Editing a nanobody against a DUF3343 domain protein

The starting design is a nanobody of 122 residues that lies against helices and loop residues of a DUF3343 domain-containing protein from Megasphaera. All structures and binding outcomes described here come from computation, and none has been measured. Residues are numbered sequentially along each chain, not by an antibody scheme.

Target sequence: MERYGLILFPETREAMTAEKEGRAHGFTVRIVPTPGKLVASCGFSLRYELSGEEALYHFLQDLFVRTDGWYHVMRQGLSTEYERWK

Starting design: DVQLVESGGGSVQAGGSLRLSCAASGRTSSIASMAWFRQAPGKEREFVVAIIVSSRATSYADSVKGRFTISVDNAKDTVYLQMNSLKPEDTAVYYCAAKEANLSGRPGKDYWGLGTQVTVSS

Folding the sequences together gives this model.
């Protein structure tokens, strides 16, 4: 079983900014394709580790980075489930 | 403690331009990002544009892309909003905002100016 966080964005530039700023400040994040099951404004999302999620959330808010939803992802075998956190 | 003072608001005909300034004073070295918001009568305050001070990365609302440009002068601790091709729909009180970044899992402190009126007539 794999659990991780996923951030959706209104456009690709926001995702790129979030990755760059997050990595620069010690967060483990990477851009991934947005899962087809999620309704999204752009095709790229940011994967993040849940252990630092409160810090990352407030950090991106402090930078006025716009987001379109924060999800918890649970993967087990071929099954993937999404739960909106914010 | 940070104080933000906006200036440059006024009245202009549609198609015209205005340049807003936001001067920051006090403990400005702690500011990580600055933004402009606006509020039209009877509407909620809405995001216009933001800039990350260190990297100069910017984010614009779709309604202003291509018409508005944010810039920062670190030597003066001042952020500017150049507004071109103004429309009556841009009429609002424009607020400058600034945020400190906080990595501890709590929100960074935010600061707001008192706003400056922009009126665009047809």
């Amino acid at each position: 079983m794999e659990r991780y966080g996923l951030i959706l964005f209104p456009e690709t530039r926001e995702a790129m900014t979030a990755e760059k700023e997050g990595r620069a400040h010690g967060f483990t994040v990477r851009i991934v394709p947005t899962p087809g099951k999620l309704v999204a404004s752009c095709g790229f999302s940011l994967r993040y580790e849940l252990s630092g999620e409160e810090a990352l959330y407030h950090f991106l808010q402090d930078l006025f980075v716009r987001t379109d939803g924060w999800y918890h992802v649970m993967r087990q075998g071929l099954s993937t489930e999404y739960e909106r956190w914010k | 403690d940070v104080q933000l003072v906006e200036s440059g608001g006024g009245s202009v005909q549609a198609g015209g331009s205005l340049r807003l300034s936001c001067a920051a004073s006090g403990r400005t070295s702690s500011i990580a990002s600055m933004a402009w918001f606006r509020q039209a009568p009877g509407k909620e305050r809405e995001f216009v544009v933001a800039i990350i001070v260190s990297s100069r990365a910017t984010s614009y609302a779709d309604s202003v892309k291509g018409r508005f440009t944010i810039s920062v002068d670190n030597a003066k601790d001042t952020v500017y909003l150049q507004m071109n091709s103004l429309k009556p729909e841009d009429t609002a009180v424009y607020y400058c905002a600034a945020k400190e970044a906080n990595l501890s899992g709590r929100p960074g402190k935010d600061y707001w100016g008192l706003g400056t009126q922009v009126t665009v007539s047809s």

The target's Phe64 is surrounded by the binder's Ser33, Ala35, Phe37, Ala50 and Lys99. Nearby, the target's Asp62 forms hydrogen bonds with the binder's Ser33 and with the backbone of Asn102 and Gly108. The binder's CDR3 loop also covers the target's His25, Phe27, His58 and Phe59, while CDR2 hydrogen-bonds to the target's Arg13, Glu14, Glu21 and Arg66. Each round edits the binder and compares the result with the parent sequence, the best design up to that point.

The first round changes Lys99 to Glu in CDR3, where the lysine rests against the target's Asp62 and Phe64. The variant is expected to be a much weaker binder. It docks differently, with Glu99 hydrogen-bonded to the target's Thr12 and touching Cys42. A negative charge next to the target's acidic Asp62 probably makes the original arrangement unfavorable.

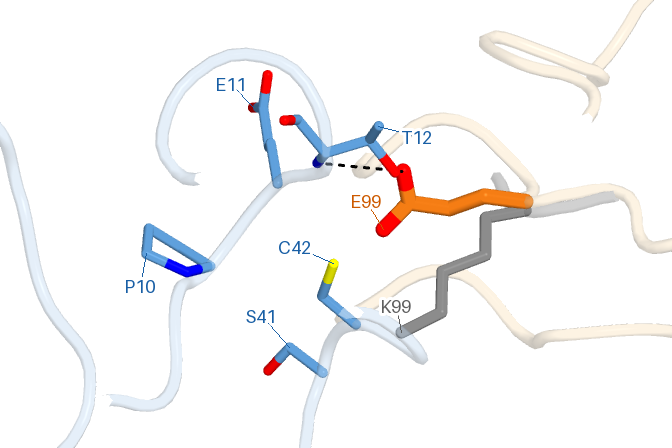
Lys99 to Glu near the target's Glu11, Thr12 and Cys42, with the old binder overlaid on the new pose, the old side chain gray, the new one orange and target residues blue. In every panel, a dashed line is a polar contact in that particular model; the text goes by what most predictions agree on, which may be fewer bonds.

Round 2 changes Gly105 to Asp. This CDR3 glycine only grazes the target's Glu54, Ala55 and His58. The edit is predicted to weaken binding. The nanobody takes another pose, in which Asp105 has no lasting partner. Repulsion from the target's Glu54 is a plausible cause.

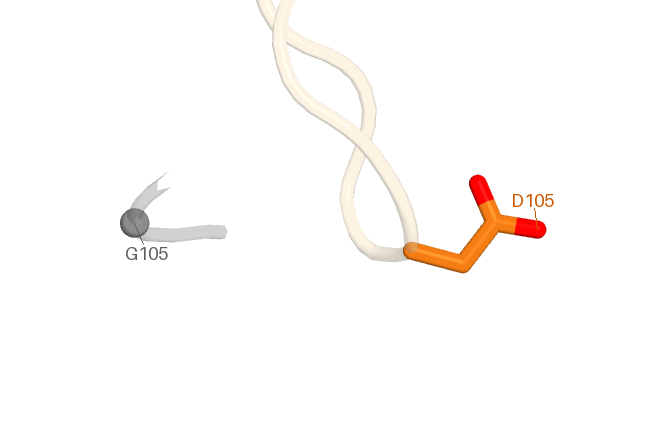
Gly105 to Asp, with the old binder overlaid on the new pose and no target residue near enough to draw.

In round 3 the edit is Ala32 to Met, at a CDR1 position that brushes the target's Leu63. A weaker binder is expected. Met32 reaches the target's His25, Phe59 and Leu63, but the binder's Ala101 loses Phe59, and its Leu103 loses His25 and Phe27. The methionine seems to compete with CDR3 for the same surface, so its contacts come at a price.

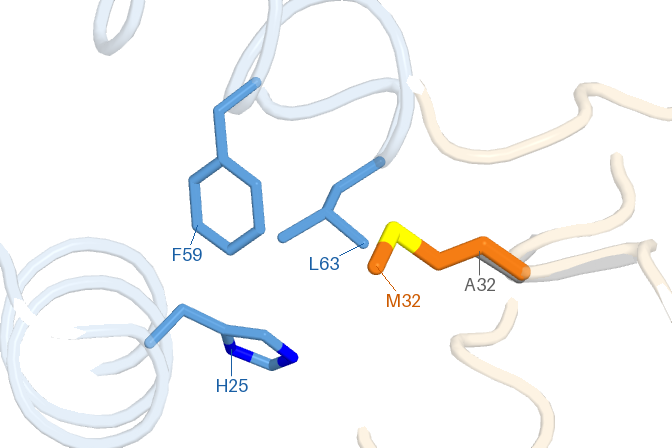
Ala32 to Met beside the target's His25, Phe59 and Leu63.

Round 4 changes Pro107 to Ala, replacing a CDR3 ring that leans on the target's His58. This is predicted to weaken binding. Alanine still touches His58, and the binder's Lys99 gains a hold on the target's Gln61, but Ala101 and Leu103 slip off the target's Phe59 and Phe27, respectively. Proline restricts the backbone, and here it may shape the loop for its neighbors.

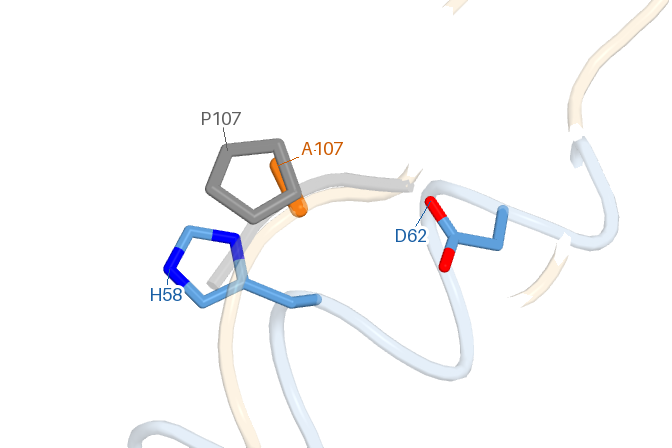
Pro107 to Ala beside the target's His58 and Asp62.

Round 5 turns to CDR2 with Ser55 to Leu. The serine hydrogen-bonds to the target's Glu21. The result is expected to be a far weaker binder. Leu55 makes no consistent contact. With no hydroxyl to offer the carboxylate, it apparently gives up a useful bond for nothing in return.

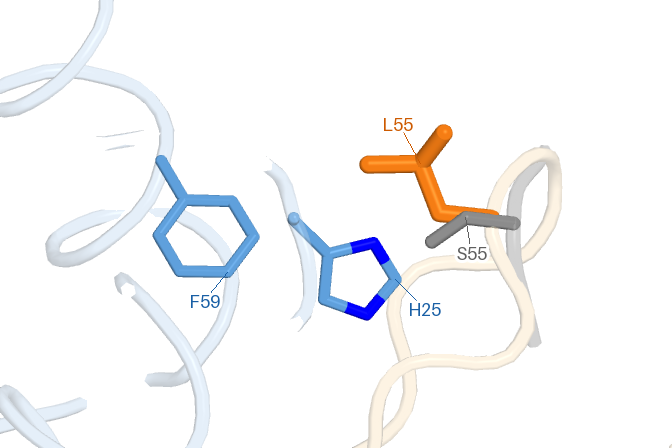
Ser55 to Leu near the target's His25 and Phe59, with the old binder overlaid on the new pose.

Round 6 combines Ser33 to Leu with Gly105 to Asn. Ser33, in CDR1, hydrogen-bonds to the backbone of the target's Asp62 and lies against Leu63 and Phe64, whereas Gly105 only skims Glu54, Ala55 and His58. Together the edits are predicted to weaken binding greatly, and no reliable pose emerges. Leucine would remove a hydrogen bond and add bulk in a snug place, though this round alone cannot assign the blame.

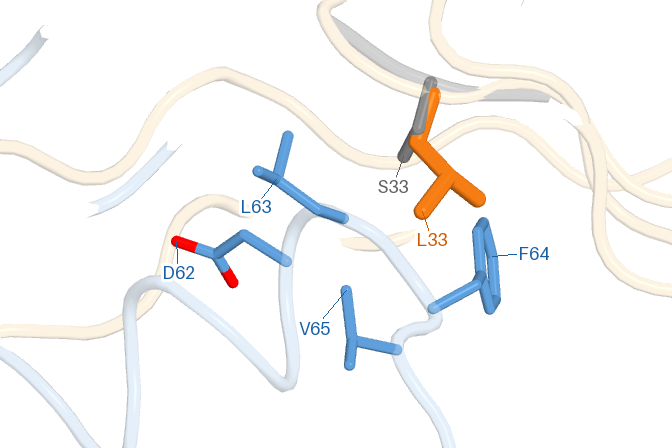
Ser33 to Leu, with the variant overlaid on the parent's pose near the target's Asp62, Leu63 and Phe64.

Round 7 pairs Lys99 to Thr with Glu100 to Asn. The lysine contacts the target's Asp62 and Phe64, and the glutamate next to it in CDR3 hardly reaches Asp62. This variant is expected to be a much weaker binder, and it cannot be placed on the target with confidence. Losing the long, positive side chain at 99 is a reasonable suspect, but the edits are not tested separately.

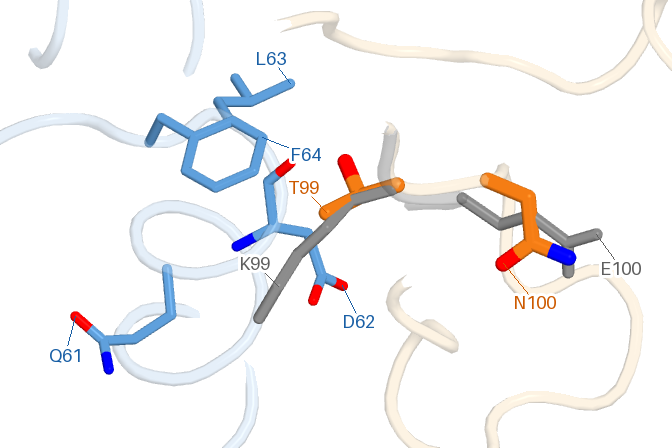
Lys99 to Thr and Glu100 to Asn, with the variant overlaid on the parent's pose near the target's Gln61, Asp62 and Phe64.

In round 8, Ala32 to Ser alters the light contact with the target's Leu63, and Ser55 to Ala alters the partner of its Glu21. The pair is predicted to weaken binding. In a different pose, Ser32 hydrogen-bonds to the target's Asp62 and the Ala55 backbone to its His25. Losing the bond to Glu21 may again matter, although the change at 32 could also contribute.

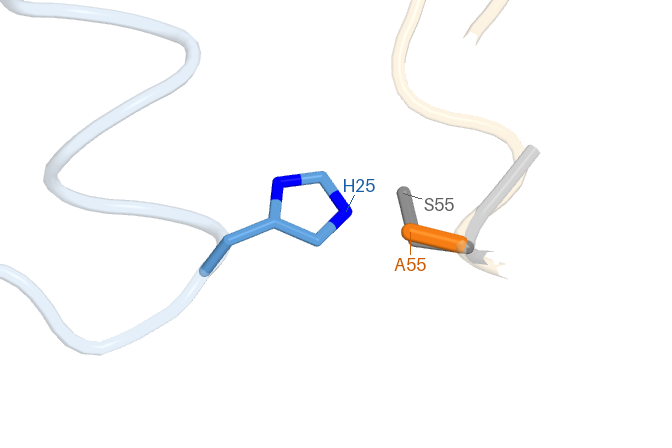
Ser55 to Ala near the target's His25, with the old binder overlaid on the new pose.

Round 9 makes the edits Ser33 to Gly and Glu100 to Asn. The serine sits against the target's Asp62, Leu63 and Phe64, while the glutamate is at the fringe of Asp62. The expectation is a weaker binder. Gly33 scarcely meets those residues, and Asn100 remains marginal, though the binder's Ala97 gains contact with Phe64. The lost hydrogen bond and packing at 33 are the likelier cause, without being isolated.

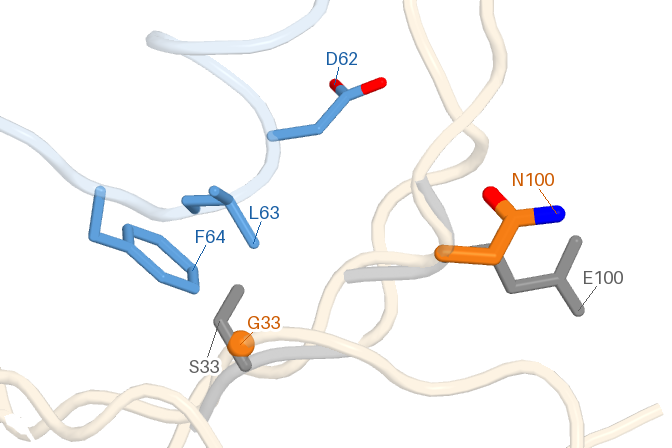
Ser33 to Gly and Glu100 to Asn beside the target's Asp62, Leu63 and Phe64.

Round 10 changes Ser55 to Arg, again at the partner of the target's Glu21. The edit is predicted to weaken binding. No salt bridge forms, and Arg55 merely brushes the target's His25 and Phe59. The nanobody shifts, gaining some contacts while Ser33 leaves the target's Leu63 and Phe64 and Phe47 leaves its Arg66. Opposite charge is apparently no substitute for a short hydrogen-bond donor in the right place.

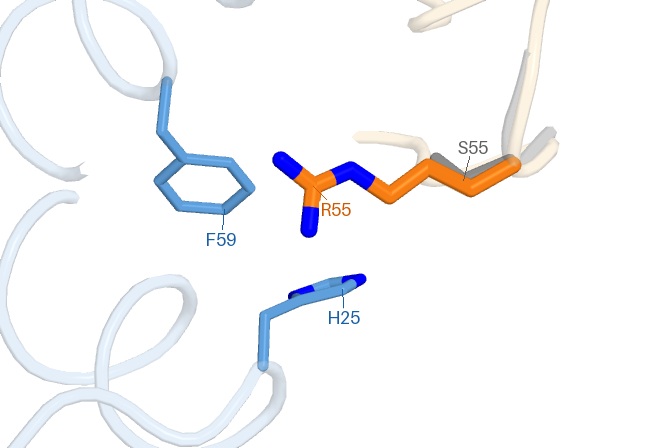
Ser55 to Arg near the target's His25 and Phe59, with the old binder overlaid on the new pose.

Round 11 tries Pro107 to Val at the contact with the target's His58. This variant is expected to be a weaker binder. The pose changes, and Val107 finds no stable contact. Valine is close to proline in size, so this result and the alanine one suggest that the ring's hold on the backbone matters more than its bulk.

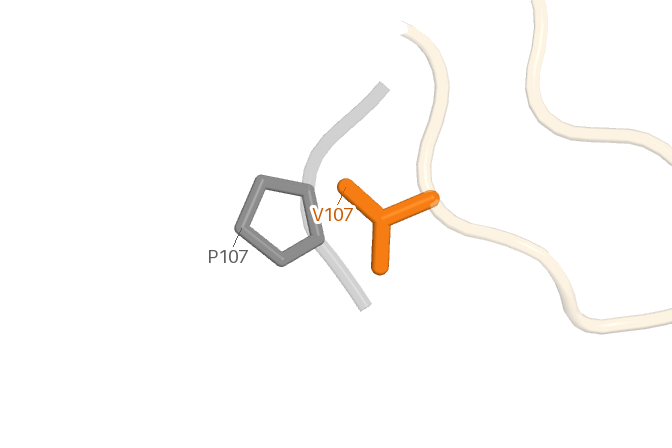
Pro107 to Val, with the old binder overlaid on the new pose and no target residue close enough to show.

In round 12 the edit is Gly105 to Tyr, at the loose contact with the target's Glu54, Ala55 and His58. It is predicted to weaken binding sharply. There is no dependable pose to inspect, but a large aromatic ring may not fit between the loop and the target helix.

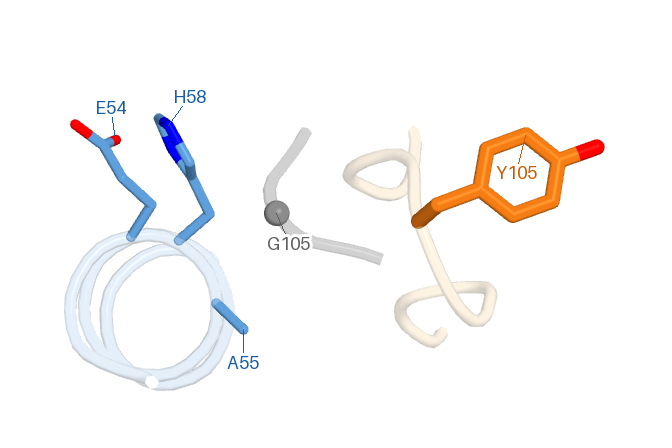
Gly105 to Tyr, with the variant overlaid on the parent's pose near the target's Glu54, Ala55 and His58.

Round 13 changes Ala101 to Leu in CDR3, where the alanine touches the target's Phe59. The variant is expected to be a stronger binder and becomes the parent sequence. Leu101 lies against the target's His25, Phe59 and Leu63, although the binder's Leu103 lets go of Phe27. Met32 reached this same largely nonpolar patch. Filling it from position 101 probably works better because CDR3 keeps its hold on His25 and Phe59.

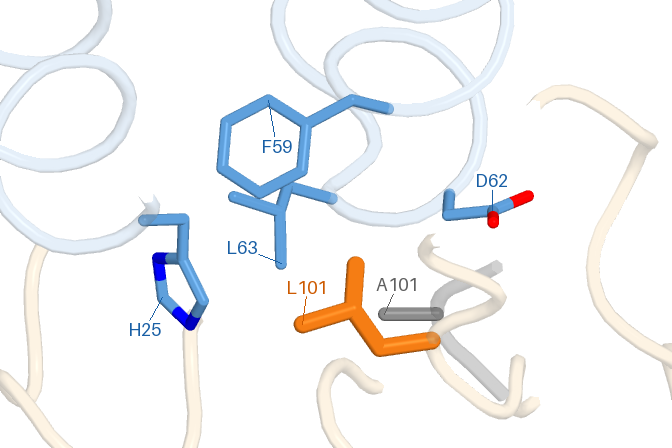
Ala101 to Leu beside the target's His25, Phe59, Asp62 and Leu63.

Round 14 introduces Ser55 to Pro into the new parent, replacing the hydroxyl that meets the target's Glu21. A far weaker binder is expected, and no trustworthy pose is found. Like leucine and alanine, proline cannot supply the hydrogen bond, and it may also distort CDR2.

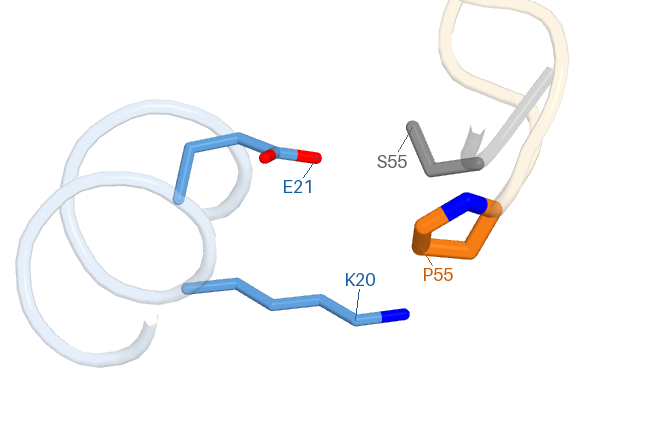
Ser55 to Pro, with the variant overlaid on the parent's pose near the target's Lys20 and Glu21.

Round 15 combines Lys99 to Arg with Leu103 to Ala. In the current parent, the lysine touches the target's Gln61, Asp62 and Phe64, and the leucine covers its His25 and Phe59. The combination is predicted to weaken binding. The nanobody docks another way, with Arg99 hydrogen-bonded to the backbone of Gln61 and touching Phe64, while Ala103 has no steady partner. Stripping nonpolar cover from the target may be the cause, but the two effects are mixed.

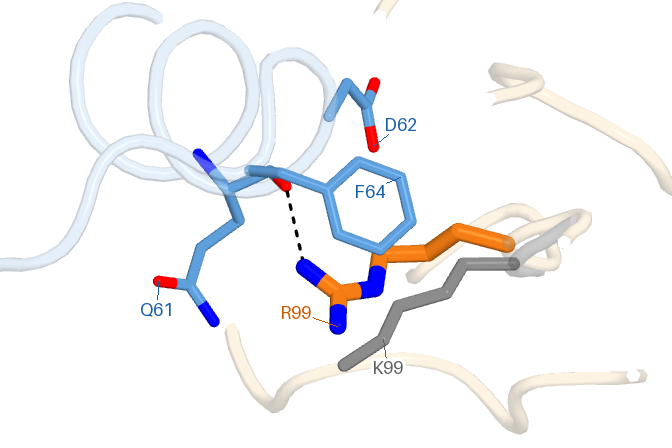
Lys99 to Arg near the target's Gln61, Asp62 and Phe64, with the old binder overlaid on the new pose.

Round 16 pairs Lys99 to Arg with Asp110 to Leu. The lysine lies along the target's Gln61, Asp62 and Phe64, while the CDR3 aspartate has no regular contact with the target. These edits are predicted to strengthen binding, and both enter the parent sequence. Arg99 keeps contact with Asp62 and Phe64 and forms a salt bridge to Asp62, and Leu110 joins the side chains around Phe64. The backbone of the binder's Thr58 also regains a hydrogen bond to the target's Arg13. Charge pairing and fuller burial of the ring could each help, so neither edit takes sole credit. Since arginine is accepted here, the previous round's loss more likely comes from shortening Leu103.

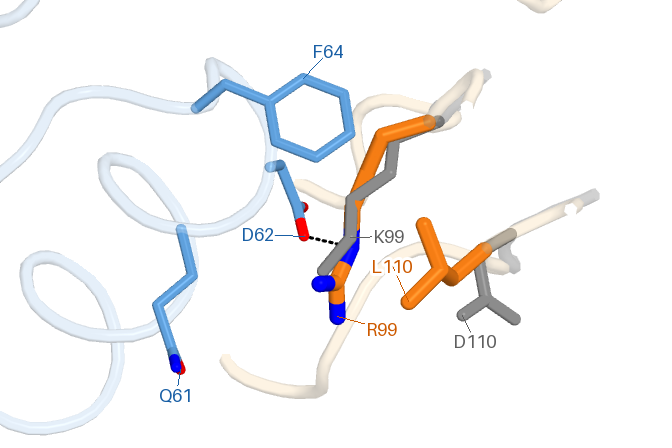
Lys99 to Arg and Asp110 to Leu beside the target's Gln61, Asp62 and Phe64.

Round 17 makes the edit Gly105 to Asn alone, where the glycine lightly meets the target's Glu54, Ala55 and His58. Binding is predicted to stay about the same, and the parent is kept. Asn105 rests on Glu54 and hydrogen-bonds to the backbone of Ala55, while its own backbone bonds to His58. These contacts do not explain the lack of gain. The tolerance of a modest, neutral residue does fit charge and bulk being the problems with aspartate and tyrosine. It also points toward Leu33 as the trouble in round 6, although the parent has since changed.

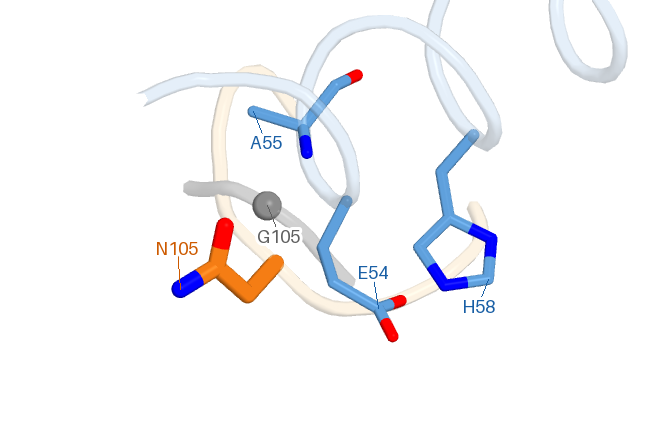
Gly105 to Asn beside the target's Glu54, Ala55 and His58.

The best design overall comes from round 16 and carries Lys99 to Arg, Ala101 to Leu and Asp110 to Leu, all in CDR3. It is expected to be a stronger binder than the starting design, and its interface is modelled with moderate confidence.

Final design: DVQLVESGGGSVQAGGSLRLSCAASGRTSSIASMAWFRQAPGKEREFVVAIIVSSRATSYADSVKGRFTISVDNAKDTVYLQMNSLKPEDTAVYYCAARELNLSGRPGKLYWGLGTQVTVSS

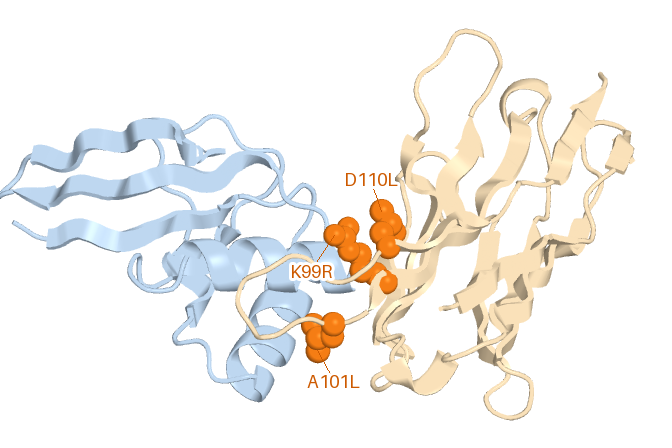
The final complex, with the target pale blue, the binder pale orange and the side chains that differ from the start as orange spheres.

The predictions favor a binder that encloses the target's Phe64 and complements its Asp62. That means a small hydroxyl side chain at binder position 33, a long positive one at 99 and a nonpolar one at 110, with Arg99 and Leu110 supported as a pair. They favor leucines at 101 and 103 over the patch formed by the target's His25, Phe59 and Leu63, serine at 55 facing its Glu21, and proline at 107 against its His58. The binder's Thr58 and Ser59 supply hydrogen bonds to the target's Arg13, Glu14 and Arg66, but are never varied. At binder position 105, glycine or asparagine is acceptable. The changes the predictions disfavor are negative charge at 99 or 105, a large ring at 105, added bulk at 32 or 33, and replacing Ser55 or Pro107 with any of the residues tried.